The target, an EthD domain-containing protein from Acuticoccus, had the sequence: MITRIGLFDGTIRPGREAAFYAYVWETMLPVWQAFPGLRELDVLTGDSPELGKAYPLVTSFRFDDRAALEAALASPERQTSLEKTRGLLEMFDGRVMHQVLAPLSRP

The starting binder was a nanobody with the sequence: QVQLQESGGGLVQAGGSLRLSCAASGNIFSNNGMGWYRQAPGKEREFVAAIDSRGNAYYADSVKGRFTISRDNAKNTVYLQMNSLKPEDTAVYYCASNAGKYWGQGTQVTVSS

Predicted complex (target, then binder):
Amino acid sequence: MITRIGLFDGTIRPGREAAFYAYVWETMLPVWQAFPGLRELDVLTGDSPELGKAYPLVTSFRFDDRAALEAALASPERQTSLEKTRGLLEMFDGRVMHQVLAPLSRP
Amino acid sequence: QVQLQESGGGLVQAGGSLRLSCAASGNIFSNNGMGWYRQAPGKEREFVAAIDSRGNAYYADSVKGRFTISRDNAKNTVYLQMNSLKPEDTAVYYCASNAGKYWGQGTQVTVSS
Repeated sequence: MITRIGLFDGTIRPGREAAFYAYVWETMLPVWQAFPGLRELDVLTGDSPELGKAYPLVTSFRFDDRAALEAALASPERQTSLEKTRGLLEMFDGRVMHQVLAPLSRP
Repeated sequence: QVQLQESGGGLVQAGGSLRLSCAASGNIFSNNGMGWYRQAPGKEREFVAAIDSRGNAYYADSVKGRFTISRDNAKNTVYLQMNSLKPEDTAVYYCASNAGKYWGQGTQVTVSS
């Protein structure tokens, strides 16, 4: 499986925590769940950081392979996600960072 | 295997009440938020309500004041109390989690005028 994680690196603007997470439930989750080829989705929030900061939101998208991931990133559903994410970022001071992850392999 | 099982749907007259239940597997329920979505025929699935692991509840504007979401962590179960039902609430209701993309088969709620 190939994983694409998203890290919301920053802080939710003061007083907007409830609205931020309501927007995730109402607007983002249905859009993310509709990505073509998606096998697994986790939408998480930081809890108790051992070092550094807790991230307000972390996403994990899992696909069968890199081709399936690339097809999802090229999809209309991904375009809708980008558009809707702008509304989420209005409540957030920071940036969203992404990393594509593969299973550990032997050289 | 069934990871989410909705129940409690039925036929009810407008103004009536109904309580939905969703039993979830422990790996879906534990430390996760749980939510309800609904889909009427020919329409897109829409958000109804959610409750996070700390008990904070979130509602769509169309159900605020009429619906109440709650959870029983000992039973891995989330509930939706639906009061003052309207014909517009007629839909199949689906339980979901912030973990995974699984939906149950849903439970039909029909509100007659």

The site comprised a helical stretch of the target (A18, Y21, A22, W25, E26, L29, P30 and Q33), strand residues E40, L41 and V43, and loop residue D47. Numbering is sequential along each chain and follows no antibody scheme. At the outset, the binder's framework and CDR2 lay against the helical stretch, CDR2 also reached D47, and CDR3 ran along the strand. All structures and changes in binding described here were computed, and none was checked by experiment.

The first candidate was G33S+G100S. Binder G33, in CDR1, had grazed target W25, while G100, in CDR3, had shared a backbone hydrogen bond with target L41. Predicted affinity fell sharply relative to the parent, here the starting nanobody. No reliable binding mode emerged, and the loss could not be assigned to either serine.

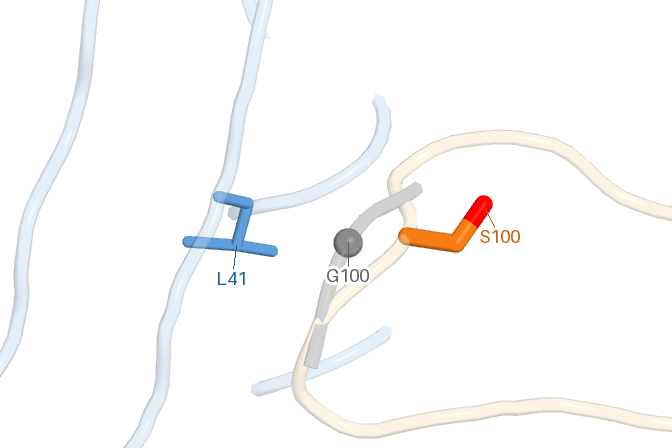
Binder mutation G100S beside target L41, with the old residue in gray, the new one in orange and the target in blue. Only one of the repeated predictions is pictured each time, with dashes for its possible hydrogen bonds; the discussion ignores those that don't recur across predictions.

G33N+Y58H altered the same CDR1 glycine together with binder Y58, a CDR2 residue that rested on target A18, Y21, A22 and W25. There was a large fall in predicted affinity, and the complex could not be modelled with confidence. Crowding near W25 and poorer coverage of the helix by the smaller ring were both possible causes.

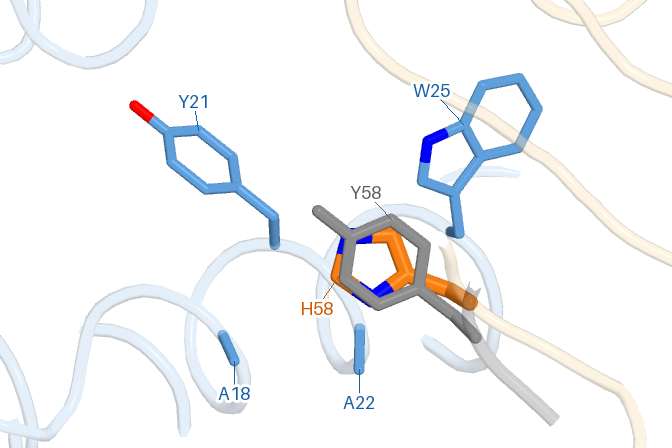
Binder mutation Y58H with target A18, Y21, A22 and W25.

I28S replaced a CDR1 isoleucine that had no persistent contact with the target. Predicted affinity was essentially unchanged, and the parent was kept. The serine also made no lasting contact, and a hydrogen bond from binder Y102 to target E40 disappeared at no evident cost.

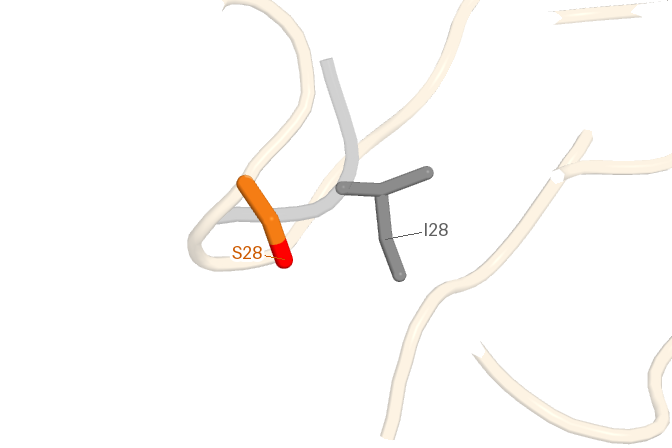
Binder mutation I28S, with no target residue near enough to be drawn.

R54T removed the CDR2 arginine that formed a salt bridge with target D47. Predicted affinity fell steeply, and the binder's placement became uncertain. Threonine is short and uncharged, so the result suggested that the charge pair helped to anchor this edge of the interface.

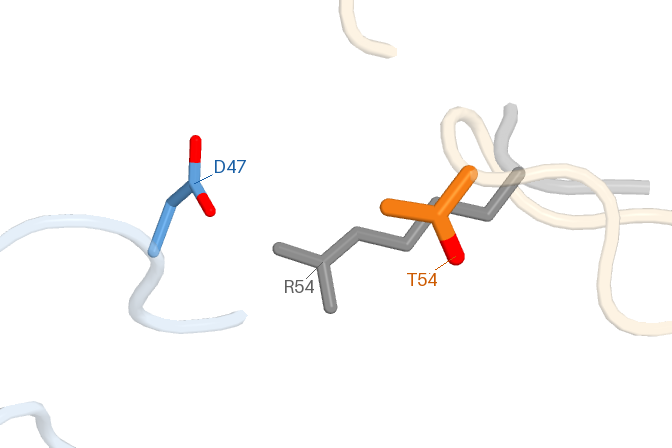
Binder mutation R54T beside target D47.

G100A added a methyl group to the binder residue whose backbone bonded to target L41. Predicted affinity rose, and this candidate became the parent. The binder shifted, leaving A100 in light contact with target L29 and Q33. Binder A99 now lay against L29, while binder R54 and N98 gained hydrogen bonds to target T45 and Q33, respectively. In exchange, N98 lost its contact with target W25 and its backbone pairing with V43, and binder Y37 left target P30. The benefit probably arose from this rearrangement more than from the methyl group's own contacts.

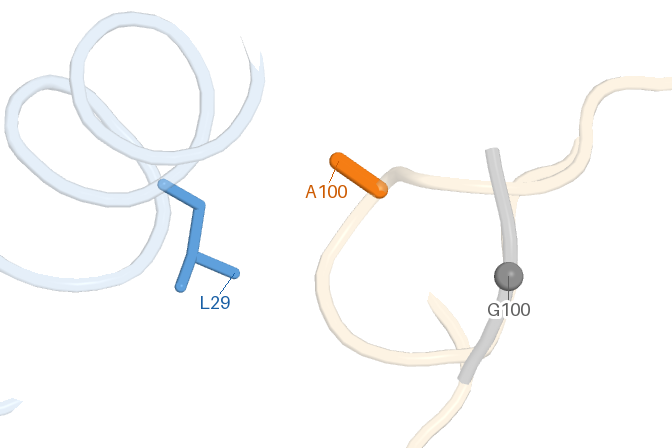
Binder mutation G100A near target L29, with the old binder superimposed on the new pose.

Y58N+Y59K exchanged two CDR2 tyrosines, of which Y58 covered the target helix and Y59 only brushed target A22. Against the new parent, predicted affinity fell by a wide margin, and no dependable complex was obtained. Loss of the Y58 ring seemed the likelier cause, although the mutations were not separated.

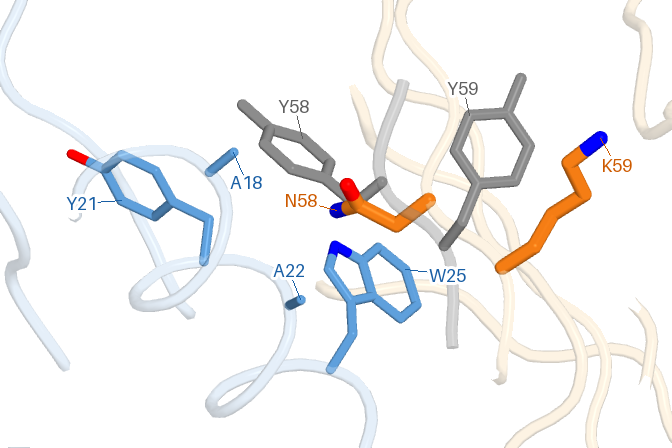
Binder mutations Y58N+Y59K with target A18, Y21, A22 and W25.

N98S shortened a CDR3 residue that made a backbone hydrogen bond to target Q33. The result was a steep fall in predicted affinity. S98 lay against target W25 and V43 and paired with the V43 backbone, much as N98 had originally. However, binder Y58 lost contact with W25, and binder A99 with target L29 and Q33. The loop appeared to have slipped back toward its earlier, less favorable arrangement.

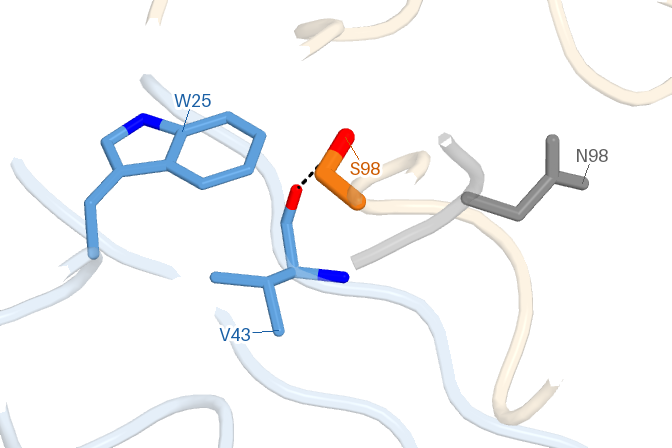
Binder mutation N98S with target W25 and V43.

A57P+A100L changed binder A57, which had no stable target contact, and A100, which just reached target L29 and Q33. Predicted affinity rose, and both mutations were carried forward in the new parent. L100 settled against target L29 and P30, whereas P57 still made no lasting contact. Binder N98 gave up its bond to Q33, and A99 its contact with L29. Burial of a nonpolar patch by leucine was a plausible explanation, but proline might also have helped by stiffening CDR2.

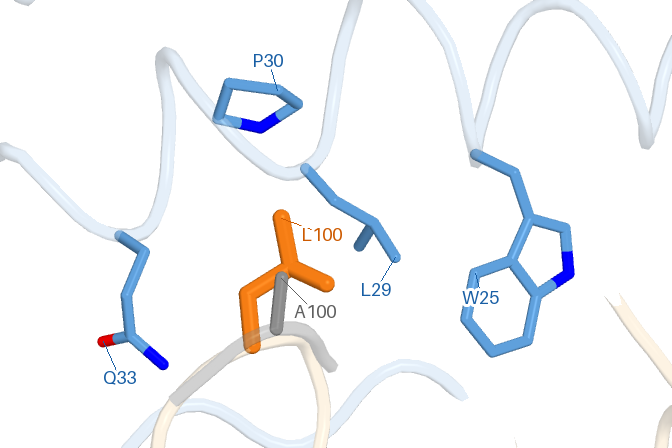
Binder mutation A100L with target W25, L29, P30 and Q33.

A50I+L100R enlarged binder A50, which sat against target W25, and replaced the leucine lying on L29 and P30. Predicted affinity fell sharply, with no trustworthy pose to inspect. Isoleucine may have crowded the tryptophan, or arginine may have brought an unwelcome charge to the nonpolar patch.

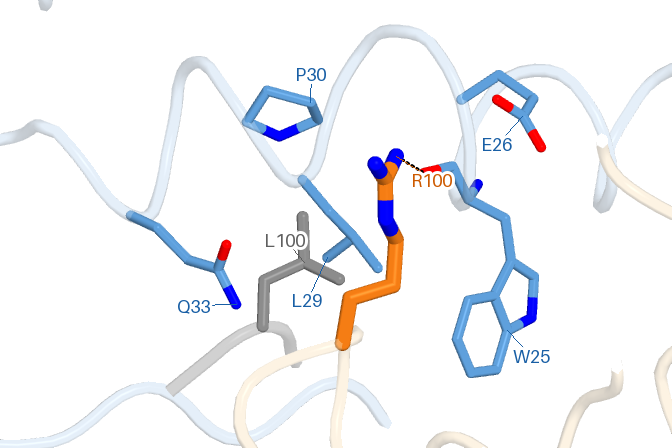
Binder mutation L100R with target W25, E26, L29, P30 and Q33.

L100M put a different hydrophobic side chain in place of the binder leucine on target L29 and P30. Predicted affinity fell. Methionine kept both partners, and binder A99 and K101 gained packing against target L29 and E40, respectively, so the contacts did not explain the decline. The branched, less flexible leucine perhaps fitted at a lower entropic cost.

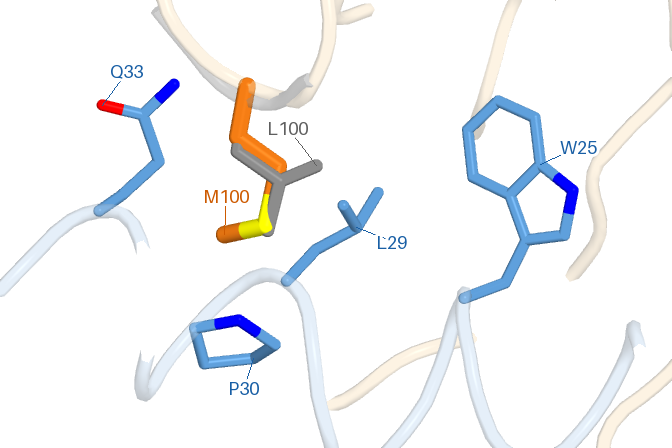
Binder mutation L100M with target W25, L29, P30 and Q33.

I28T+K101R involved binder I28, still without a steady partner, and K101, which in this parent formed a salt bridge with target E40. Predicted affinity stayed about level, and neither mutation was retained. T28 did not engage the target, and R101 only skimmed target Q33, R39 and E40. The exact geometry of the salt bridge therefore seemed dispensable, at least while a positive charge remained nearby.

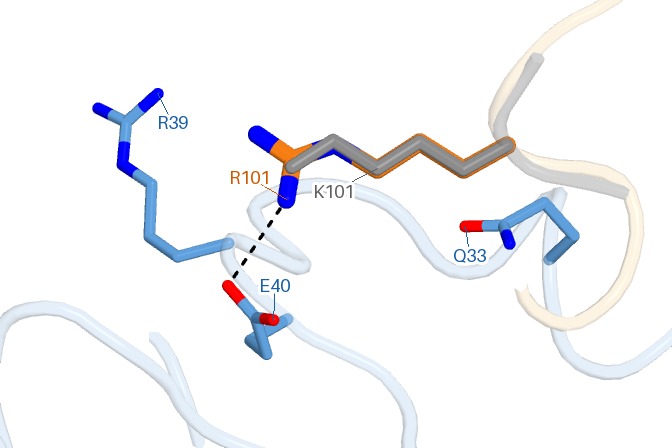
Binder mutation K101R with target Q33, R39 and E40.

In A50Q+L100H, polar residues replaced the binder alanine against target W25 and the leucine against L29 and P30. Predicted affinity fell far below that of the parent, and the binding mode was unresolved. Either side chain could have been a poor match in size or polarity for the surface opposite it.

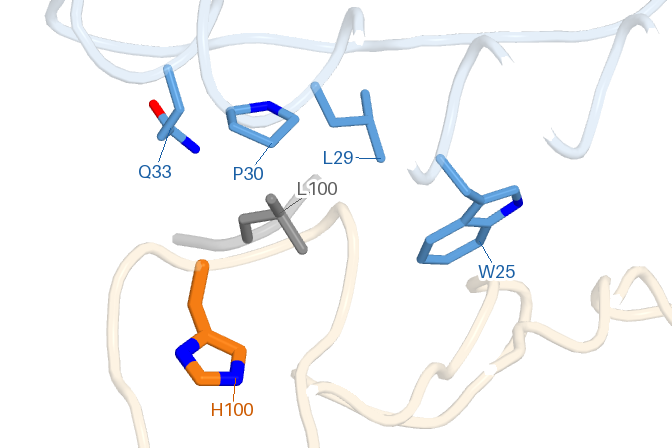
Binder mutation L100H, superimposed on the parent's pose, with target W25, L29, P30 and Q33.

Y58H+A99W changed the helix-covering binder tyrosine and A99, which touched target L41 and made a backbone hydrogen bond to Q33. A fall in predicted affinity followed. W99 kept that bond and spread across target W25, L29, L41, D42 and V43, while H58 retained Y21 and W25 but lost A18 and A22. The broader CDR3 contact either failed to offset the uncovered helix or carried a cost of its own.

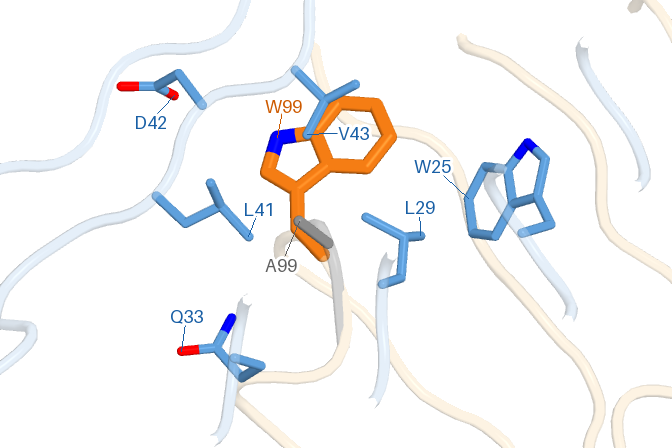
Binder mutation A99W with target W25, L29, Q33, L41, D42 and V43.

G33I+K101H replaced the binder glycine bordering target W25 and the lysine paired with target E40. Predicted affinity fell heavily, and no convincing complex formed in the model. Added bulk beside W25 could have been responsible, as could the exchange of a positive charge for a largely neutral histidine.

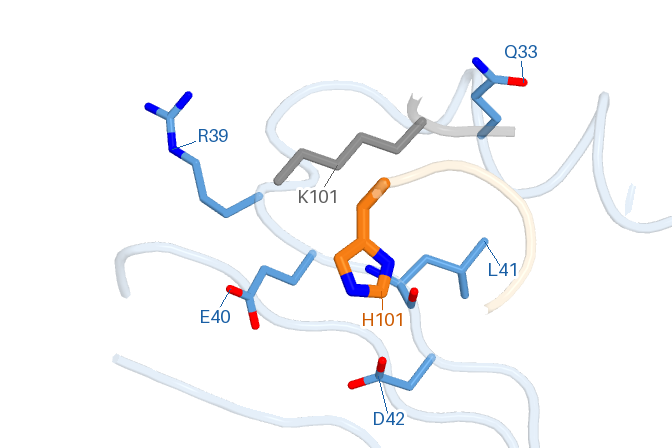
Binder mutation K101H with target Q33, R39, E40, L41 and D42.

G35R altered another CDR1 glycine in marginal contact with target W25. This mutation alone produced a large fall in predicted affinity and left the pose in doubt. There was probably too little room beside the tryptophan for a long, charged side chain.

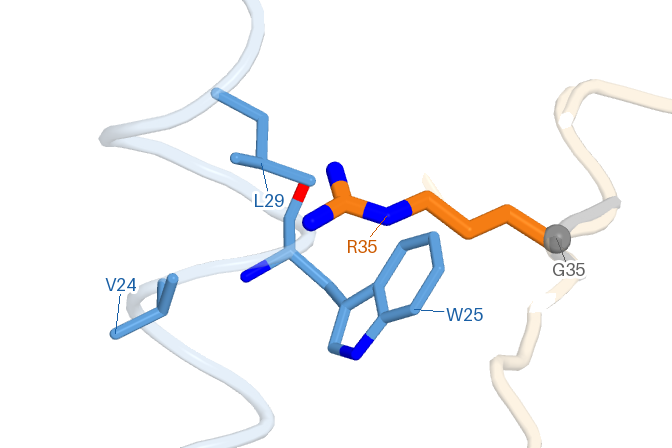
Binder mutation G35R, superimposed on the parent's pose, with target V24, W25 and L29.

Y58E substituted glutamate for the binder tyrosine on target A18, Y21, A22 and W25. Predicted affinity fell steeply, and the binder could not be placed reliably. Because Y58 was changed alone, this was the clearest indication that the largely nonpolar helix face suited an aromatic ring better than a carboxylate.

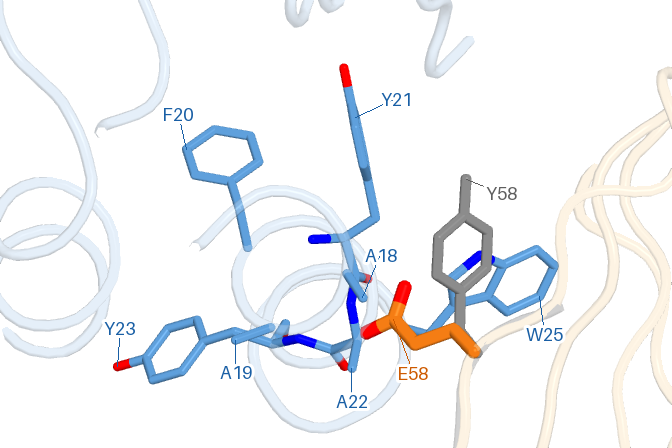
Binder mutation Y58E, superimposed on the parent's pose, with target residues including A18, Y21, A22 and W25.

G33S+L100R combined mutations of the binder glycine next to target W25 and the leucine on L29 and P30. The fall in predicted affinity was large. S33 pressed against W25 and R100 still lay across L29 and P30, while binder A99 moved from target L41 to L29 and N98 gained a hydrogen bond to target D42. These contacts did not account for the loss, which may have reflected the cost of shielding polar groups from water.

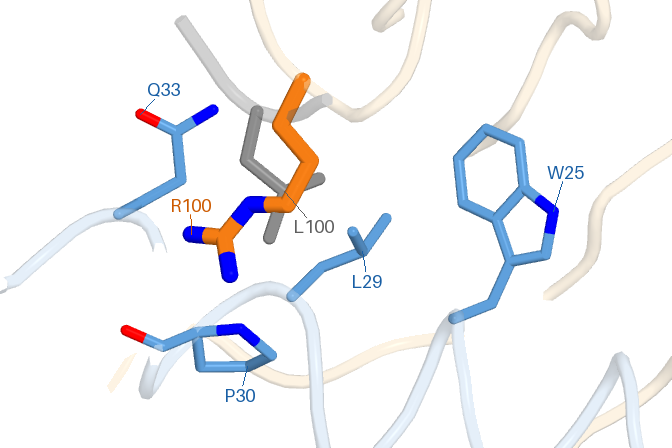
Binder mutation L100R with target W25, L29, P30 and Q33.

Y58F+K101N removed the hydroxyl from the binder tyrosine on the target helix and the charge that paired with target E40. Predicted affinity fell sharply. F58 kept target A18, Y21 and A22 but lost W25, and N101 bonded to the backbone of target R39 in place of the salt bridge. Binder N98 gained contacts with W25 and V43, but A99 left target L41 and L100 left L29 and P30. Displacement of CDR3 was a likely cause, though it could not be traced to one mutation.

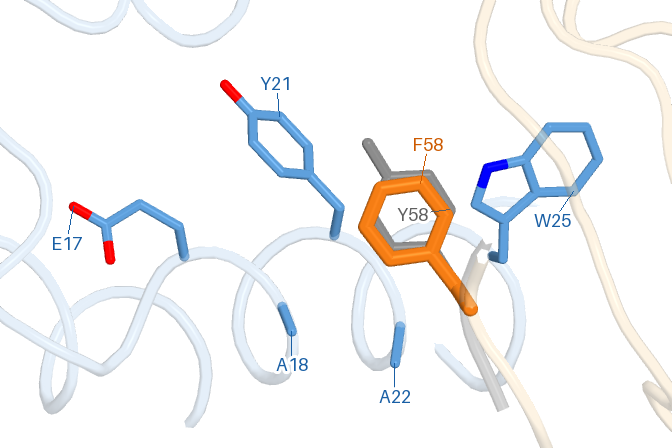
Binder mutation Y58F with target E17, A18, Y21, A22 and W25.

The best design overall was thus the parent carrying A57P+G100L relative to the start. Its interface was modelled with confidence, its predicted affinity was far above that of the starting nanobody, and its sequence was: QVQLQESGGGLVQAGGSLRLSCAASGNIFSNNGMGWYRQAPGKEREFVAAIDSRGNPYYADSVKGRFTISRDNAKNTVYLQMNSLKPEDTAVYYCASNALKYWGQGTQVTVSS

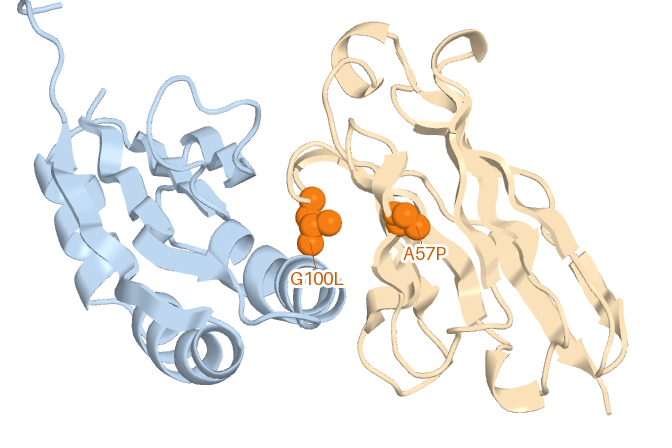
The whole final complex, with the target in pale blue, the binder in pale orange and side chains that differ from the start as orange spheres.

Taken together, the predictions favored a binder that surrounded target W25 with Y37, F47, A50 and Y58, the first two of which were never varied. They favored tyrosine at binder position 58 to cover the helix, arginine at 54 to pair with target D47, and a nonpolar residue at 100, with leucine preferred to methionine, to cover target L29 and P30. The preferred CDR3 also kept asparagine at 98, alanine at 99 against target L41, and lysine or arginine at 101 near target E40, while position 28 tolerated small polar residues. The predictions argued against charged or polar replacements at 58 and 100 and against larger side chains at 33, 35 and 50 beside W25, although much of that evidence came from paired mutations. Additional contacts did not by themselves raise predicted affinity.